The target is a methyltransferase from Petrotogaceae.

Target sequence: MKNYVSDKKDYLLNNLDLKGNENILDLTFGLGSEALLIASQLTDGKLIGLEGAFPIYFVVKESINYYPYKIKWLKEAAKKIEIKNANYKRFIRKQKDKSYDIIYCDPMFENPVFESSALNPLRRFAVYETLEAIDIEEMKRVAKDKVIIKAHVKDSIWDKYKFDKIDGSKNSGVFYGVIYLK

Starting minibinder sequence: MEEVTKEQFEKAFAQYLENLKELYKKVEGKEKLSIKEFREFLKEQREVYFKFMREIIRLEKKNA

Predicted complex (target, then binder):
């Protein structure tokens, strides 16, 4: 996938390697910033985003209803997104094998790292649940193509779990662990 | 911590929607954004959400 950034890649999009027709499950939707970026690259594909914290879910869902239709590229990206108020651990256990092309997880909501934490009000409203080995096994069961997990370079998940690829920005310290299922 | 009243929430949410509208005006004339421009837009959108959430937190403390 083509990147805009000068001498750097967009690490998320590069590792997603989107064709545009993917069925994507974002386990940690949050405010939907990354989901909107991903959805902007889709043509026929769709993204389902899970947000366990009802107050966050409500504000974001209501915000999408207020998107001005005059901004075509934003409206088109948002049309590809369905947001659900759901606990991702329970949700994924109910999904059939190989029912999504790509699963994306940013467990940083569970381990607040590397946004301006002093002024990050999401922590007041967030539902915190630690990523566990069984969650990764369920992601691998449900994904047809790949699982992508975002974490800081110092996160313990790099030692706890095996990834086929770990790719990221040394400067930001944000890395993506990729597990290929093909 | 005291919950915000309906009136407090509605006022804060109305201001949040106005802030979103102002942000959308900055990009509504653009047919397409680069990835870098899109990430900057998303960063600004997140700050608009944060401003609303901080106001709700402030009001909860005020009511307490």
């Amino acid at each position: 996938m083509k990147n805009y950034v000068s001498d750097k890649k967009d690490y998320l999009l590069n590792n997603l390697d989107l064709k545009g027709n993917e069925n994507i499950l974002d386990l940690t939707f949050g405010l939907g910033s990354e989901a909107l970026l991903i959805a902007s690259q889709l043509t026929d594909g769709k993204l389902i985003g899970l947000e366990g914290a009802f107050p966050i879910y409500f504000v974001v869902k209501e915000s999408i209803n207020y998107y001005p239709y005059k901004i075509k590229w934003l409206k088109e990206a948002a049309k590809k997104i369905e947001i659900k108020n759901a606990n991702y651990k329970r949700f994924i256990r109910k999904q059939k094998d190989k029912s999504y092309d790509i699963i994306y997880c940013d467990p940083m909501f569970e381990n607040p790292v590397f946004e301006s934490s002093a002024l990050n009000p999401l922590r007041r409203f967030a539902v915190y649940e630690t990523l566990e080995a069984i969650d990764i096994e369920e992601m691998k069961r449900v994904a047809k193509d790949k699982v992508i997990i975002k974490a800081h370079v110092k996160d313990s998940i790099w030692d706890k779990y095996k990834f086929d690829k770990i790719d990221g920005s040394k400067n930001s310290g944000v890395f993506y662990g990729v597990i290929y299922l093909k | 911590m005291e919950e915000v009243t309906k009136e407090q929430f509605e006022k804060a949410f109305a201001q949040y929607l106005e802030n979103l509208k102002e942000l959308y005006k900055k990009v509504e004339g653009k047919e397409k954004l680069s990835i870098k421009e899109f990430r900057e837009f998303l960063k600004e959108q997140r700050e608009v959400y944060f401003k609303f959430m901080r106001e709700i937190i402030r009001l909860e403390k005020k009511n307490a």

All the structures and binding effects here are computed predictions, not measurements.

## Design 1: E60P

The binder's E60, late in helix 2, forms a salt bridge with target R124. Is the E60P variant a weaker or stronger partner? Weaker, the prediction says.

Proline makes no lasting contact with the target. Losing the charge pair may contribute, as may proline's tendency to disrupt helices. The starting binder remains the parent sequence.

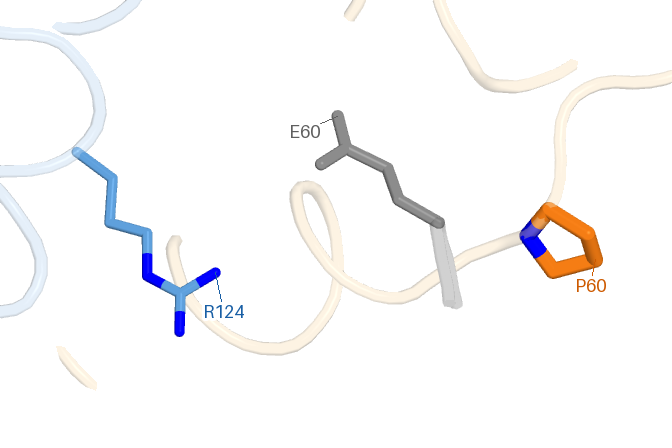
E60P beside target R124, with the old side chain in gray, the new one in orange and target residues in blue. Here and below, any dashes link polar atoms that lie close in one sampled model; the description keeps to bonds found in a majority of the models.

## Design 2: F50V

In the binder's helix 2, F50 nestles against target L31, N120, P121 and L122. Should we expect F50V to bind less well than the parent sequence? Yes, weaker binding is predicted.

Valine reaches only P121. It is still hydrophobic, but probably too small to fill the space the ring occupied.

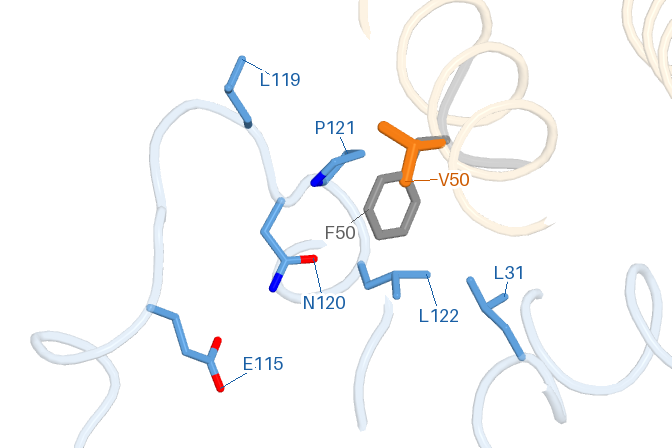
F50V with target L31 and L119 through L122.

## Design 3: Q45R

The binder's Q45, also in helix 2, hydrogen-bonds to target Y67. What would you expect from Q45R? Expect much stronger binding.

Arginine trades that bond for one to the backbone of target L31, and also rests against target L36. Its length and hydrogen-bond donors likely suit the exposed backbone of the L31 loop. Q45R joins the parent sequence.

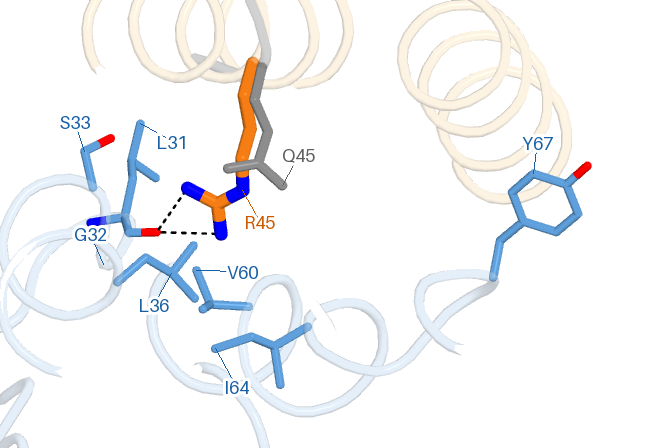
Q45R among target L31, S33, L36 and Y67.

## Design 4: I57M

Further along helix 2, the binder's I57 meets target P121, R124 and F125. Does I57M make a weaker or stronger partner? Neither, by prediction.

Methionine touches the same residues, suggesting that either hydrophobic side chain can cover this patch. The parent sequence keeps I57.

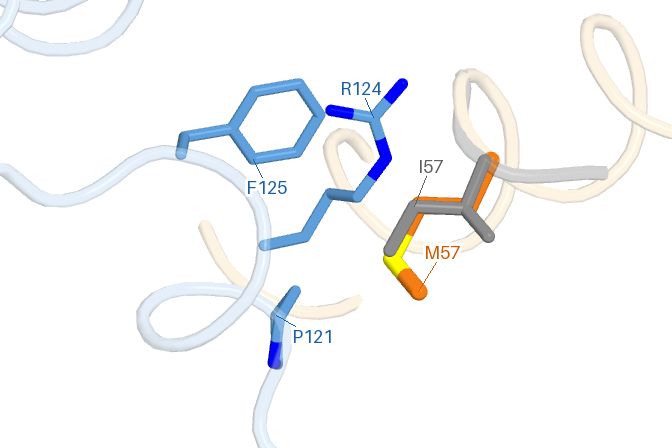
I57M against target P121, R124 and F125.

## Design 5: K25W

K25, in the binder's helix 1, only grazes target Y67. Would you anticipate weaker binding with K25W? Yes, the predicted loss is large.

The variant cannot be placed reliably on the target. A bulky ring may fit poorly where flexible lysine sat, though so light a contact doesn't explain the size of the drop.

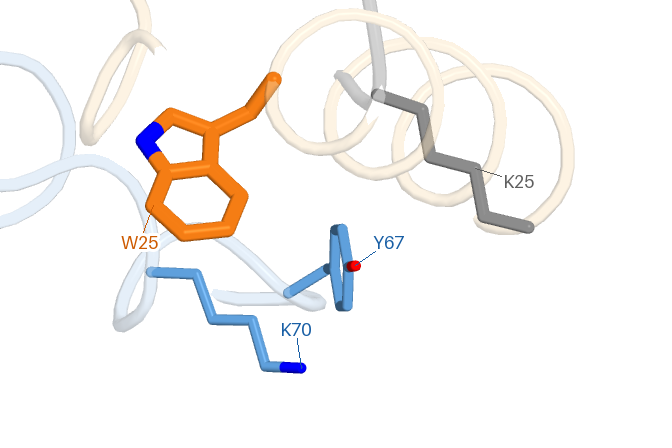
K25W laid onto the parent's pose, near target Y67 and K70.

## Design 6: I56Q

The binder's I56, in helix 2, leans on target F125. What should happen with I56Q? Expect far weaker binding.

No convincing bound arrangement emerges. Polar glutamine is plausibly a poor substitute for a hydrocarbon side chain beside that aromatic ring.

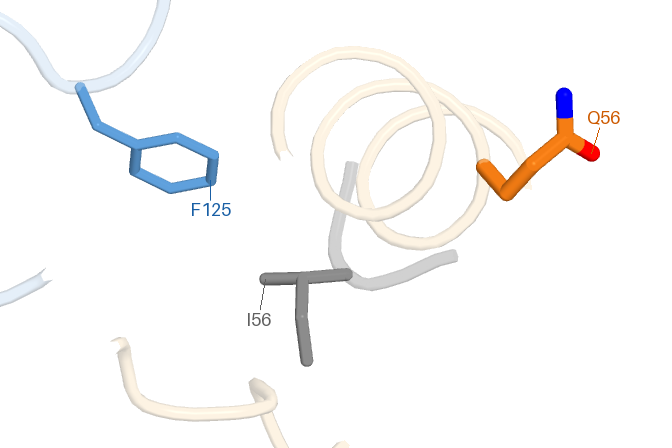
I56Q overlaid on the parent's pose, beside target F125.

## Design 7: M53F

M53, in the binder's helix 2, contacts target P121, L122 and F125. Is M53F a weaker or stronger partner? Stronger, as modelled.

Phenylalanine keeps those contacts and adds the target's P55, I56 and V59. Its broad ring seems to bridge hydrophobic surfaces on separate target helices. M53F is carried forward alongside Q45R.

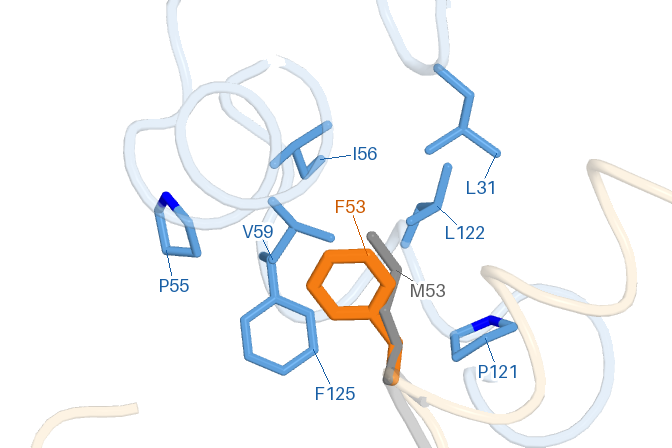
M53F amid target P55, I56, V59, P121, L122 and F125.

## Design 8: Y16L

The binder's Y16, in helix 1, lies against target V59 and S63 and hydrogen-bonds to the serine. Should Y16L bind less well than the parent sequence? No, better binding is anticipated.

Leucine loses the hydrogen bond and only brushes those residues. Meanwhile, binder F9 gains contact with target V59, and binder F13 with target E62 and S63. The smaller side chain may let these neighboring rings settle onto the target. Y16L enters the parent sequence.

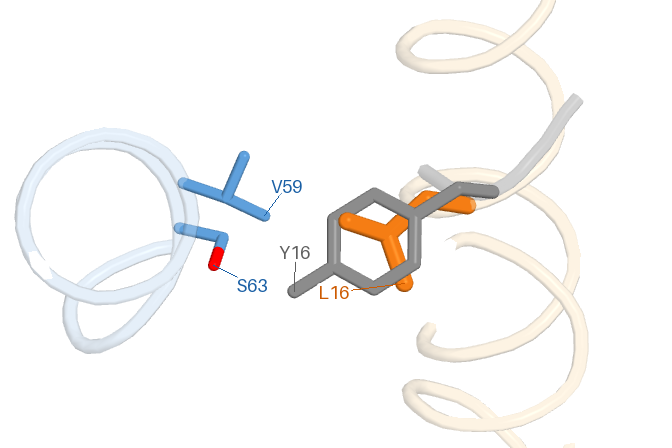
Y16L next to target V59 and S63.

## Design 9: K21R

K21, in the binder's helix 1, rests on target P68 and Y69. What would K21R do? Expect roughly unchanged binding.

Arginine meets the same loop residues, probably because it offers a similarly long, positively charged side chain. K21 stays.

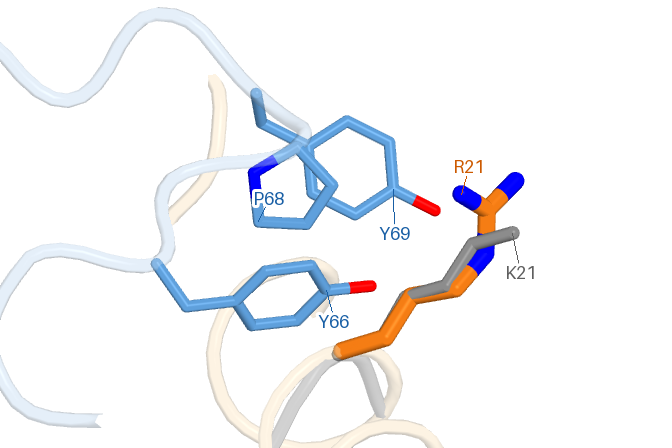
K21R near target Y66, P68 and Y69.

## Design 10: V27G

At the end of helix 1, the binder's V27 touches target I71 and W73. Does V27G weaken or strengthen the pairing? The prediction suggests neither.

Glycine leaves only faint contact with either residue, so this valine's packing apparently contributes little. The parent sequence is unchanged.

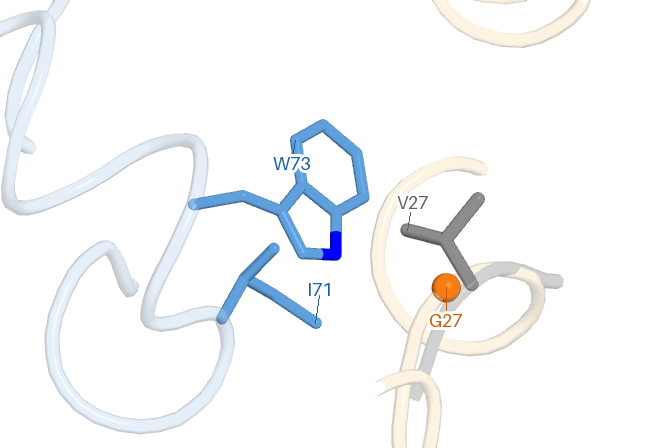
V27G beside target I71 and W73.

## Design 11: I35M

Early in helix 2, the binder's I35 sits against target D10, L13 and L37. Would you anticipate a loss from I35M? No, comparable binding is predicted.

Methionine keeps the same partners, and its flexibility seems to add nothing here. I35 is retained.

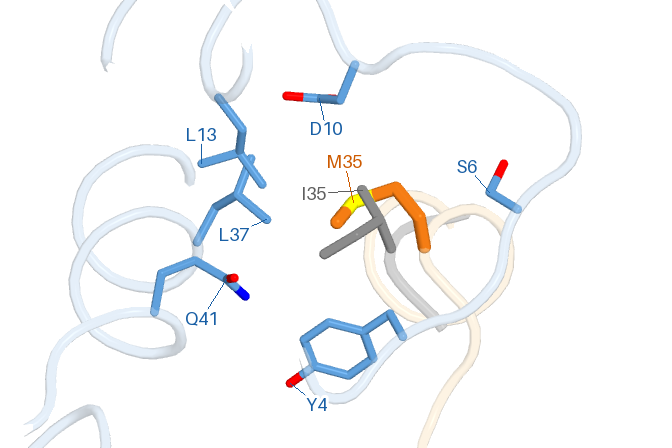
I35M with target D10, L13 and L37.

## Design 12: E28V

E28, in the loop between the binder's helices, contacts target Y69. What would you expect of E28V? Expect much weaker binding.

The variant's position on the target becomes uncertain, leaving no new contacts to interpret. Valine removes a charge and branches close to the backbone, and either change might unsettle the loop.

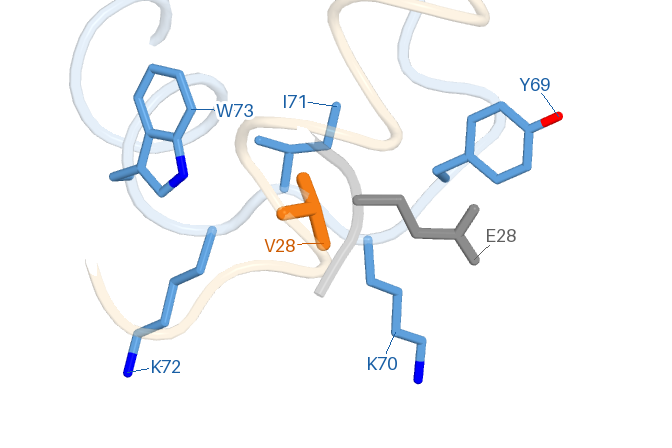
E28V laid onto the parent's pose, alongside target Y69 through W73.

## Design 13: E28I

E28I puts isoleucine at the same binder position, where glutamate touches target Y69. Is this a weaker or stronger partner than the parent sequence? Far weaker, according to the prediction.

Again, there is no dependable model of the complex. Isoleucine and valine are both hydrophobic and beta-branched, so these mutations cannot separate an effect of shape from one of lost polarity.

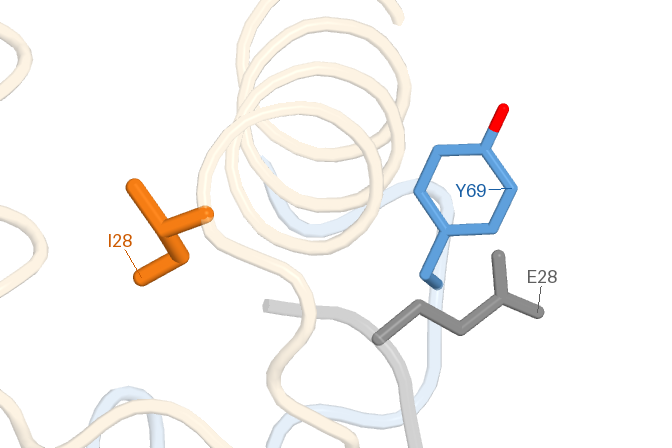
E28I overlaid on the parent's pose, next to target Y69.

## Design 14: E60S

In the current parent sequence, helix 2 residue E60 only skims target R124 and F125. Should E60S bind less well? No, similar binding is anticipated.

Serine has no persistent target contact, so glutamate looks dispensable here. That hints that E60P suffered from proline's effect on the helix, although its parent also had a salt bridge to lose. E60S is not carried forward.

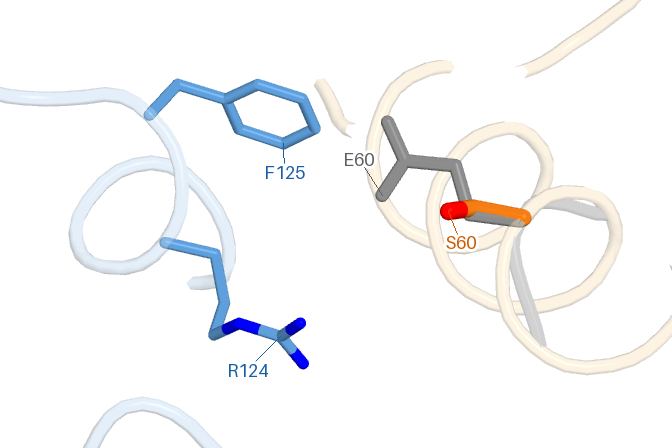
E60S near target R124 and F125.

## Design 15: I56E

The binder's I56 still lies against target F125. What would happen with I56E? Expect weaker binding.

Glutamate holds no stable contact with the target. Binder I57 also loses target F125, and binder F13 loses target V59. Together with I56Q, this suggests that the position needs a hydrophobic side chain, though the contacts don't explain why glutamine, on an earlier parent, costs more.

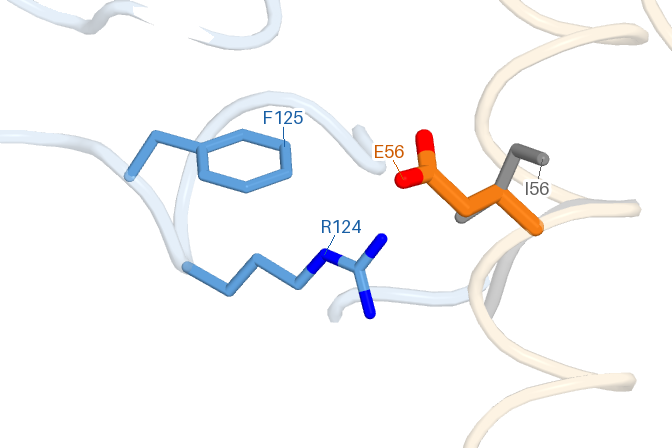
I56E beside target R124 and F125.

## What this target wants

The best design overall is Y16L/Q45R/M53F, with a confidently modelled interface and far better predicted binding than the start.

Final sequence: MEEVTKEQFEKAFAQLLENLKELYKKVEGKEKLSIKEFREFLKERREVYFKFFREIIRLEKKNA

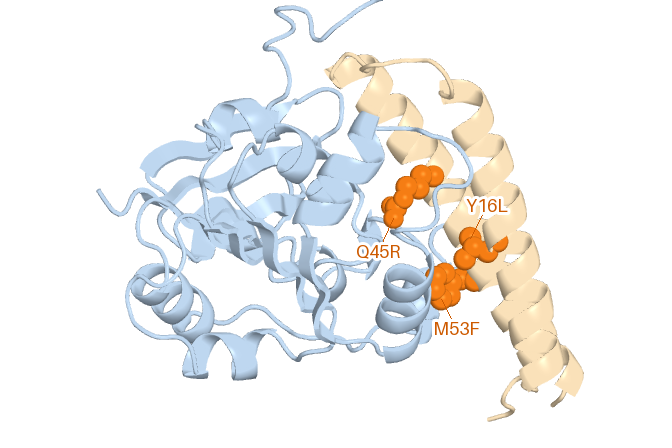
The final complex, with the target in pale blue, the binder in pale orange and the Y16L/Q45R/M53F side chains as orange spheres.

The predictions favor large aromatic side chains on the binder's helix 2: F50 against target L31 and N120 through L122, and F53 spanning the target's V59 and F125 patches. They also favor arginine at binder position 45, which in the final model hydrogen-bonds to target S33 and the L31 backbone. At binder position 16, leucine is preferred to tyrosine, perhaps because it makes room for F9 and F13.

Binder Y24, F38 and F41 cover the target's surface around W73 and L74, while binder R39 pairs with target D10 and E34, though no mutation tests their importance. K21R, V27G, I35M, I57M and E60S each make little predicted difference.

The predictions argue against shrinking the binder's F50 to valine, making its I56 polar, or placing tryptophan at 25, valine or isoleucine at 28, or proline at 60.